Interviewer: The target is ribonuclease P protein component 4 from Methanoregula boonei: MKDKKRPPSVKPLARERIAVLFSEAEKIFHENPGYSDRYVALARKISMKERVRIDHEYRRRFCHHCSRYLVPGANMRVRVHHGWVAVTCLGCKKTTRYRVERTP

The starting antibody Fv, numbered sequentially along each chain, is: VH: QVQLVESGGGVVRPGRSLRLSCAASGFTFSKYYMNWVRQAPGKGLEWVAYIWNNGSEKYYRDSVKGRFTISRDDSKNTLYLQMNSLRTEDTAVYYCARGLYRRNPKRGPIRIMDVWGLGTTVTVSS VL: DIVMTQSPLSLSVTPGEPASISCRSSQSLEASPDMNLLDWYLQKPGHSPQLLIYLASERFSGVPDRFSGSGSGTEYTLKISRVEAEDVGVYYCMQSLDIPYTFGQGTKLEIK

Designer: Every structure and outcome here is computed rather than measured, with each effect drawn from comparing predicted interfaces.

Interviewer: The first candidate is heavy W52E/Y101K with light D98F. Both heavy rings lie against target F29 and H30, while light D98 forms a salt bridge with target R79. Is it predicted to bind worse than the start?

Designer: Yes, far worse. The antibody has no reliable placement, so new contacts can't be read and no single swap can be blamed.

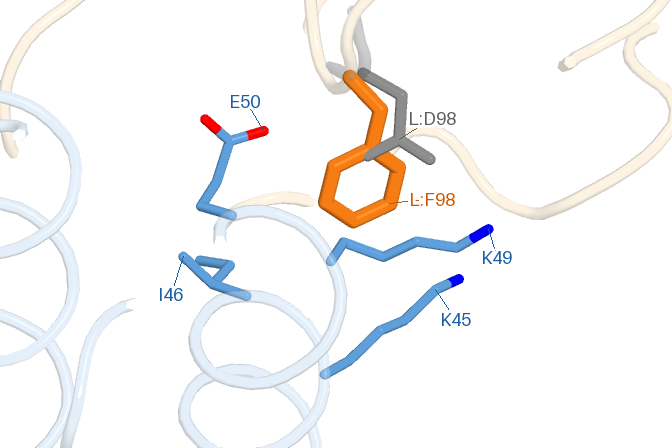
Light D98F near target K45, I46, K49 and E50, with the old binder overlaid on the new pose, the old side chain gray, the new one orange and target residues blue. Here and below, any dashes link polar atoms that lie close in one sampled model; the description keeps to bonds found in a majority of the models.

Interviewer: Light L97 rests on target V78 and bonds backbone to backbone with G73, while light D98 meets target R77 and R79. Is light L97S/D98Q predicted to be the better binder?

Designer: No, predicted far worse. Serine keeps the backbone bond but loses the packing on target V78. Glutamine bonds to that valine's backbone and gives up the salt bridge. Losing leucine's hydrophobic contact may matter, though the swaps aren't separated.

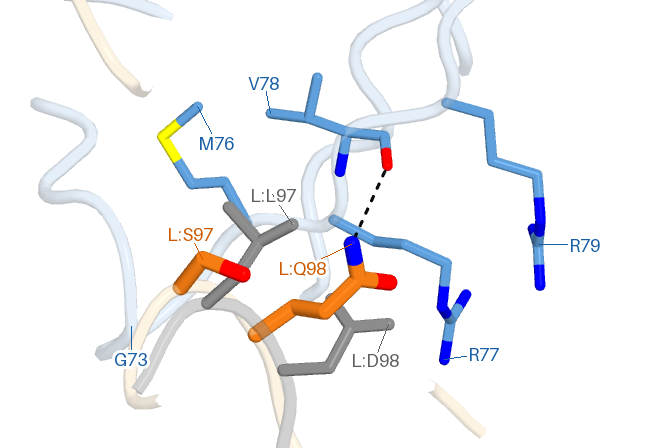
Light L97S/D98Q with target G73, R77, V78 and R79.

Interviewer: Heavy Y101 touches target E26, F29 and H30, heavy P105 grazes target R61, and light D98 pairs with target R79. Does the modelled antibody bind better with heavy Y101N/P105D and light D98F?

Designer: No, much worse, and the predicted placement is again too uncertain to interpret. This candidate and the first both remove heavy Y101 and add light F98, so either change could be responsible.

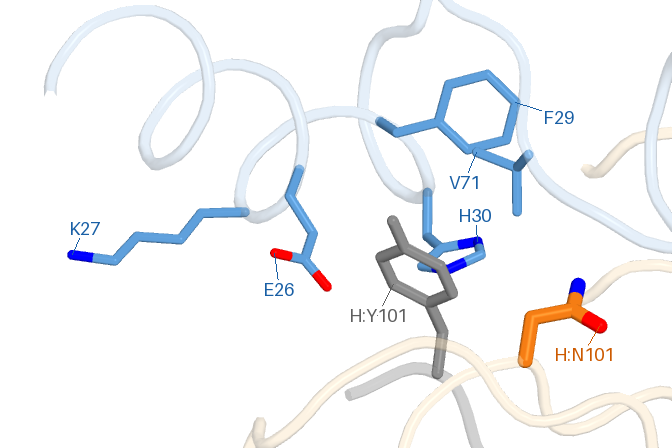
Heavy Y101N with target E26, F29, H30 and V71.

Interviewer: Rate light D98N alone, replacing the aspartate that lies against target R77 and pairs with R79.

Designer: Beneficial, most likely: predicted binding improves, and this becomes the working design. Asparagine gives up the salt bridge but packs against target R77 and V78 and hydrogen-bonds to the V78 backbone. A close fit to this strand seems worth more than the charge pair.

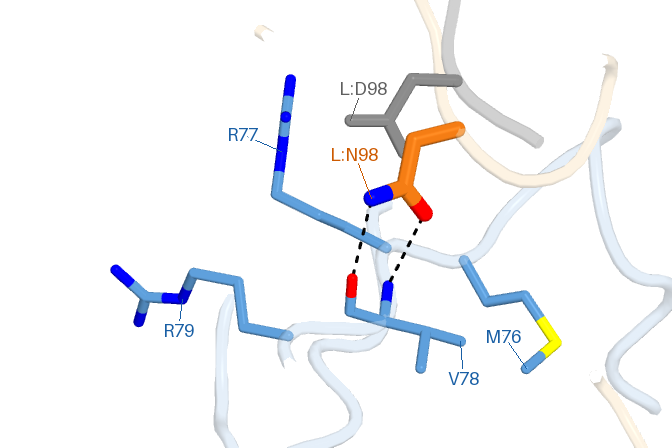
Light D98N with target M76, R77, V78 and R79.

Interviewer: In that design, neither heavy Y33 nor light S32 touches the target consistently. Does heavy Y33W with light S32Y make a better predicted binder?

Designer: Yes, slightly, and both carry forward. The tryptophan reaches target F29 and A74. The tyrosine lies against target R60, R61 and P72 and bonds to the R60 backbone. Larger rings plausibly span gaps, though I can't divide the credit.

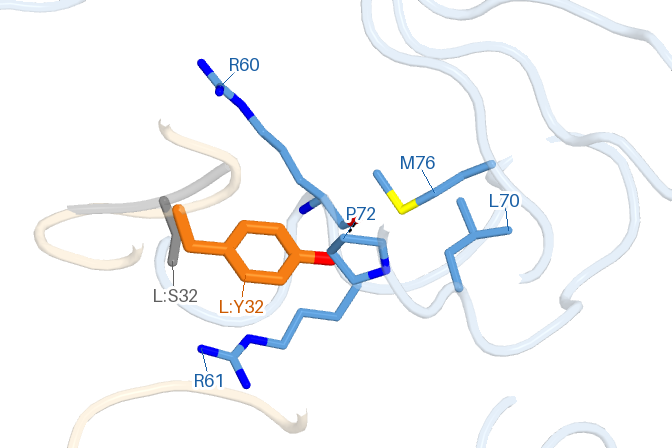
Light S32Y with target R60, R61 and P72.

Interviewer: Heavy R111 now rests on target A74. Is heavy R111Y expected to bind worse than the working design?

Designer: No, they're comparable, so arginine stays. Tyrosine hydrogen-bonds to target H30 and contacts H30 and V71 in place of A74. It may simply exchange one useful contact for another.

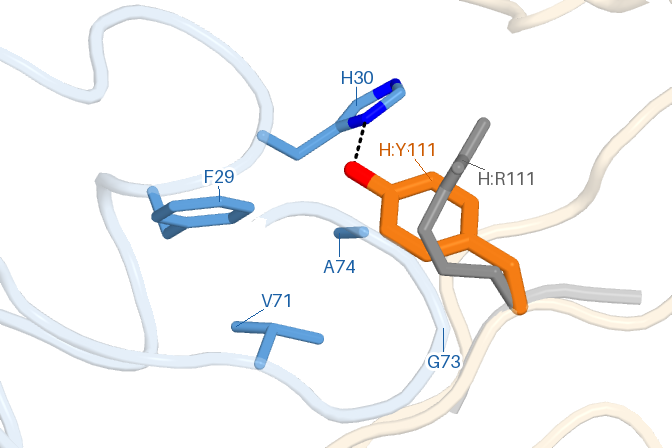
Heavy R111Y with target H30, V71 and A74.

Interviewer: Heavy N53 bonds to the backbone of target H30, and heavy R111 still touches target A74. Is heavy N53R/R111Y predicted to be the better binder?

Designer: No, predicted comparable, and neither is kept. The new arginine retains the backbone bond and leans on target H30, while tyrosine meets target F29, H30 and A74. Light I99 loses a backbone bond to target R77, possibly offsetting those gains.

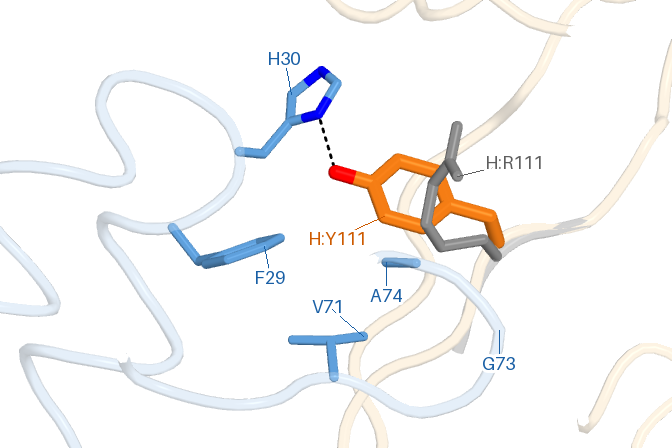
Heavy R111Y with target F29, H30 and A74.

Interviewer: Heavy L100 has no stable target contact, and heavy N53 has its bond to target H30. Does the modelled antibody bind better with heavy N53R/L100K?

Designer: No, about the same, so the working design stands. Arginine keeps the bond and lies along target H30 and E31, while lysine finds no lasting partner. That extra contact with the helix apparently adds little.

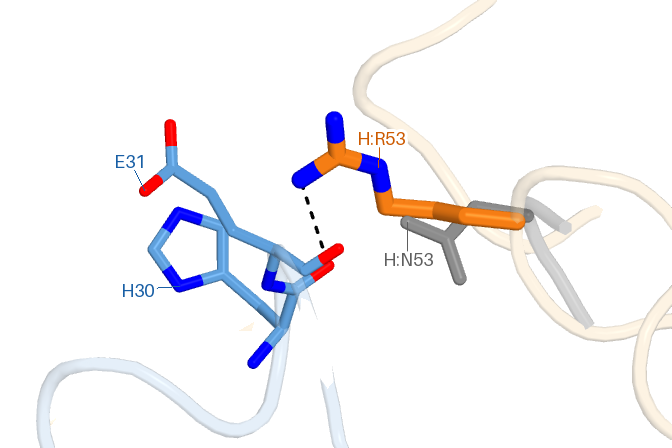
Heavy N53R with target H30 and E31.

Interviewer: Rate heavy N53R/G99H with light I99L. Beforehand, heavy N53 bonds to target H30, heavy G99 has no regular contact, and the light I99 backbone bonds to target R77.

Designer: Most likely neutral for predicted binding, so nothing carries forward. Arginine touches target H30 and E31 without the backbone bond, and histidine and leucine only brush the target. Contacts appear elsewhere, but light Y32 lets go of target R60, so the changes may cancel.

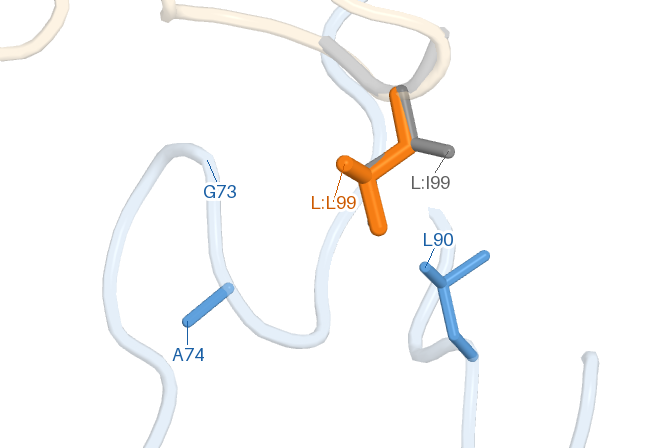
Light I99L with target G73, A74 and L90.

Interviewer: Light S96 skims target P72 and G73, and heavy N53 holds the target H30 backbone. Does heavy N53R with light S96T make a better predicted binder?

Designer: No, it's essentially no different, and it isn't adopted. Threonine skims the same residues, so its extra methyl seems to find little to fill. Arginine again adds contact with target H30 and E31 without a clear benefit.

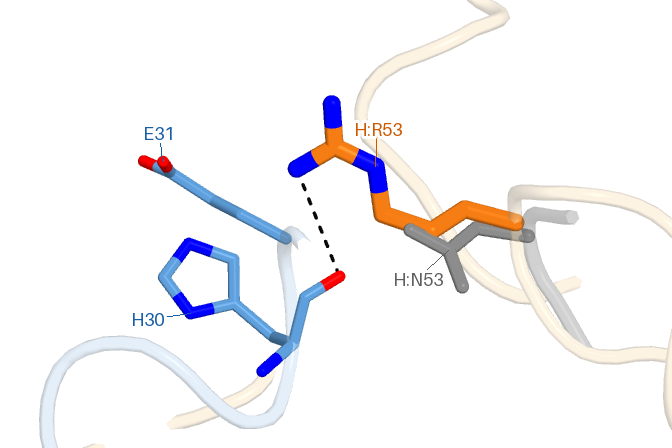
Heavy N53R beside target H30 and E31.

Interviewer: Heavy W52 sits against target F29, P33 and N75, heavy N53 bonds to target H30, and heavy R111 touches target A74. Is heavy W52Y/N53L/R111L computed to bind worse?

Designer: No, they're comparable, and the working design stays. Tyrosine still covers target F29 and P33 and bonds to the A74 backbone. Heavy L53 meets target H30 and E31, and heavy L111 keeps target A74. Similar surface remains covered, which may explain the tolerance.

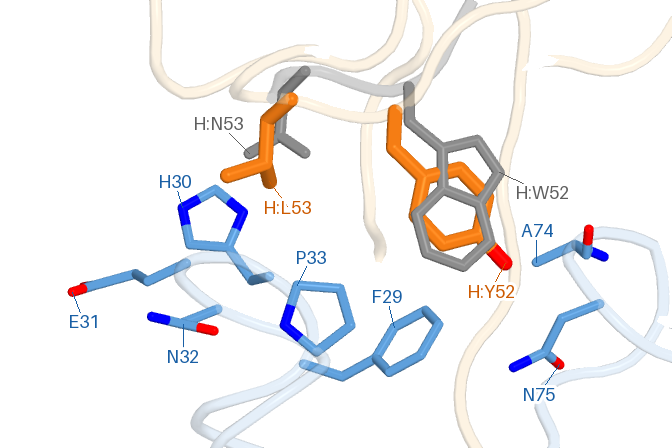
Heavy W52Y/N53L with target F29, H30, E31, P33 and A74.

Interviewer: Heavy N53R/K106G/R111Y changes those same partners of target H30 and A74, plus a lysine with no persistent contact. Is it predicted to be the better binder?

Designer: Yes, predicted slightly better, and all three join the working design. Heavy R53 keeps the backbone bond and forms a salt bridge with target E31. Heavy Y111 nestles against target F29, H30 and V71, bonding to H30. That pair is neutral without heavy K106G, so glycine seems to tip the balance. It makes no steady contact itself, but might let the loop settle differently.

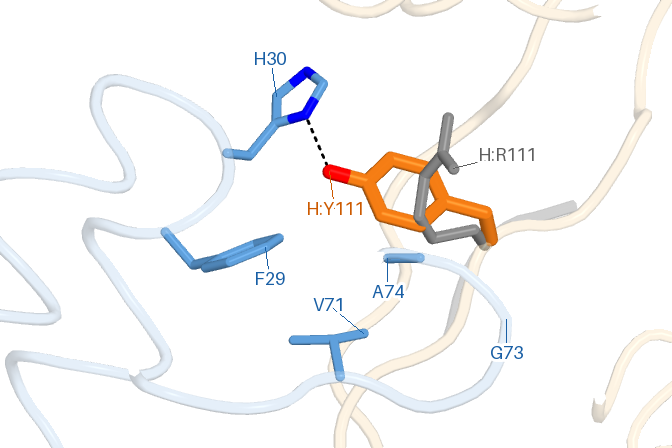
Heavy R111Y with target F29, H30 and V71.

Interviewer: Now heavy W52 covers target F29, P33, A74 and N75, heavy R53 pairs with target E31, and light D34 has no firm contact. Does the modelled antibody bind better with heavy W52K/R53N and light D34G?

Designer: No, about the same, so these aren't kept. The ring's packing and the salt bridge disappear, but lysine bonds to the target A74 backbone, and light G34 and E30 bond to target T103. Those bonds may compensate.

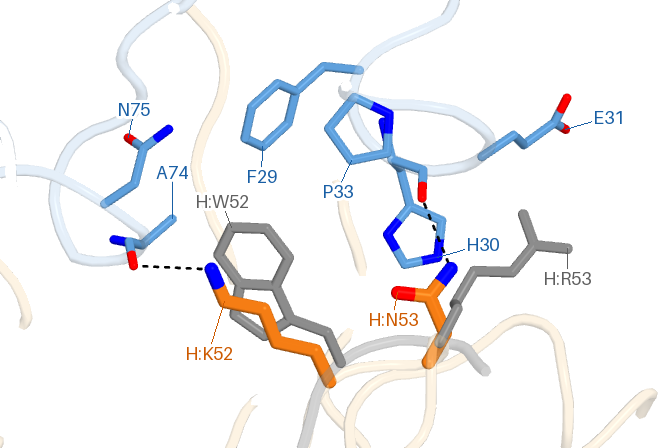
Heavy W52K/R53N with target F29, H30, E31 and A74.

Interviewer: Rate heavy R53N/P109G with light S96T. The arginine engages target H30 and E31, the proline rests on target E26 and V71, and the serine grazes target P72 and G73.

Designer: Neutral, most likely, by the prediction, leaving the working design unchanged. Asparagine keeps target H30 but loses E31. The glycine backbone bonds to target E26, and the threonine backbone to target G73. New hydrogen bonds plausibly balance the lost packing and charge pair.

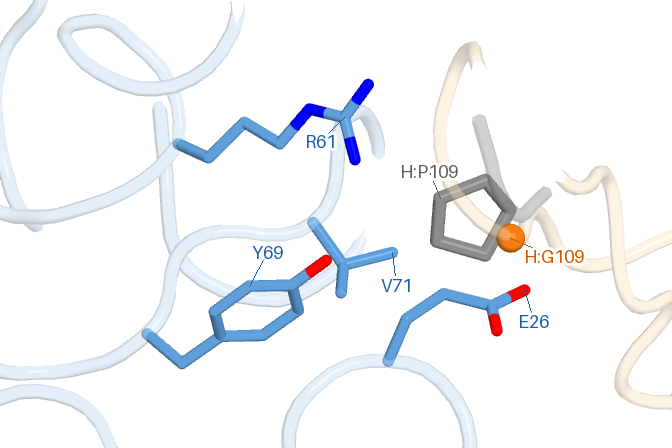
Heavy P109G with target E26, R61, Y69 and V71.

Interviewer: The heavy R107 backbone bonds to target R61, light L37 lies on target P72, and light N98 fits against target R77 and V78. Does heavy R107W with light L37D/N98D make a better predicted binder?

Designer: No, a far worse one, and it is dropped. Tryptophan only grazes target E26, and light D37 hardly reaches target P72, a nonpolar ring ill suited to a charged partner. Light D98 regains the salt bridge with target R79 and keeps the V78 backbone bond, but loses the V78 packing. All three could contribute.

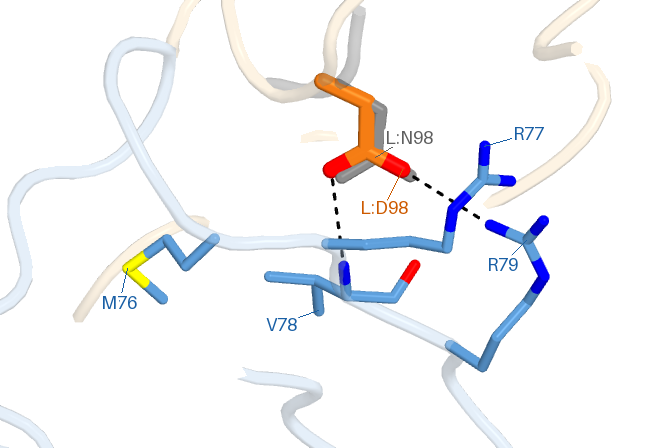
Light N98D with target R77, V78 and R79.

Interviewer: Heavy R53 holds target H30 and E31, and light N98 both touches and bonds to target V78. Is heavy R53Q with light N98Q expected to bind worse than the working design?

Designer: Yes, worse, so neither stays. Heavy Q53 bonds to the backbones of target F29 and H30 but lacks the salt bridge, and heavy Y111 loses target H30. Light Q98 bonds to target V78 without packing against it. Other candidates lose that salt bridge at little predicted cost, so I suspect the longer light-chain amide, though it isn't isolated.

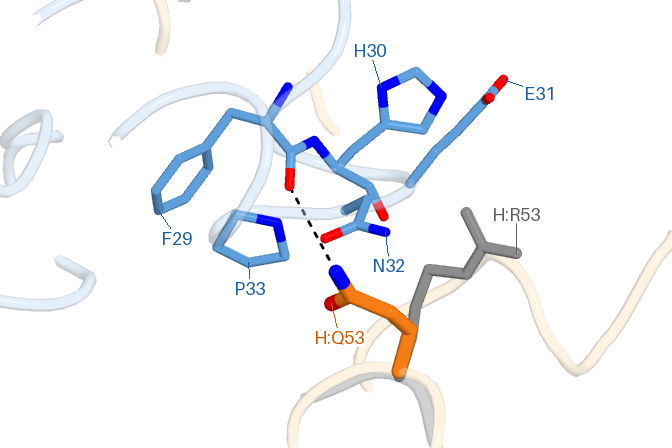
Heavy R53Q with target F29, H30 and E31.

Interviewer: Which design comes out best overall?

Designer: The one with heavy Y33W/N53R/K106G/R111Y and light S32Y/D98N. It is predicted to bind far better than the start, with a confidently modelled interface: VH: QVQLVESGGGVVRPGRSLRLSCAASGFTFSKYWMNWVRQAPGKGLEWVAYIWRNGSEKYYRDSVKGRFTISRDDSKNTLYLQMNSLRTEDTAVYYCARGLYRRNPGRGPIYIMDVWGLGTTVTVSS VL: DIVMTQSPLSLSVTPGEPASISCRSSQSLEAYPDMNLLDWYLQKPGHSPQLLIYLASERFSGVPDRFSGSGSGTEYTLKISRVEAEDVGVYYCMQSLNIPYTFGQGTKLEIK

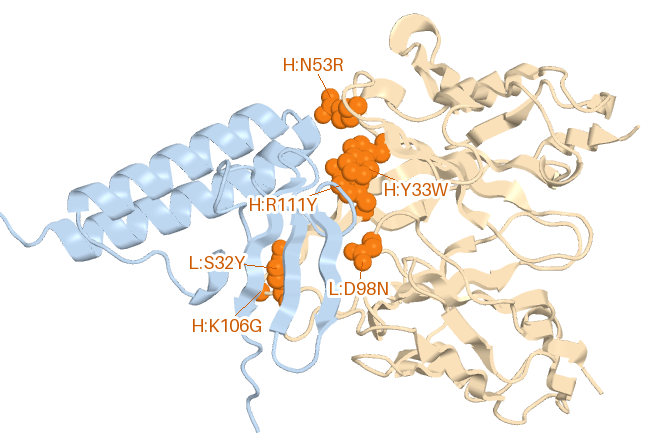
The whole final complex, with the target pale blue, the binder pale orange and side chains that differ from the start as orange spheres.

Interviewer: What does this target want from a binder?

Designer: The predictions most clearly favor asparagine at light 98, a short, neutral amide that both packs against target V78 and bonds to its backbone. They also favor designs keeping leucine at light 97 and 37, against target V78 and P72, and tyrosine at heavy 101, against the target helix at E26, F29 and H30.

Smaller predicted gains come in groups. One is tryptophan at heavy 33 with tyrosine at light 32, reaching target A74 and the R60 loop. The other is arginine at heavy 53 and tyrosine at heavy 111, around target H30 and E31, together with glycine at heavy 106. Heavy 52, 53 and 111 accept quite varied side chains in the right company.

The predictions disfavor combinations that replace heavy Y101, make those light-chain leucines polar, or put phenylalanine or glutamine at light 98, though individual blame remains uncertain. Aspartate at light 98 also trails asparagine, despite its salt bridge.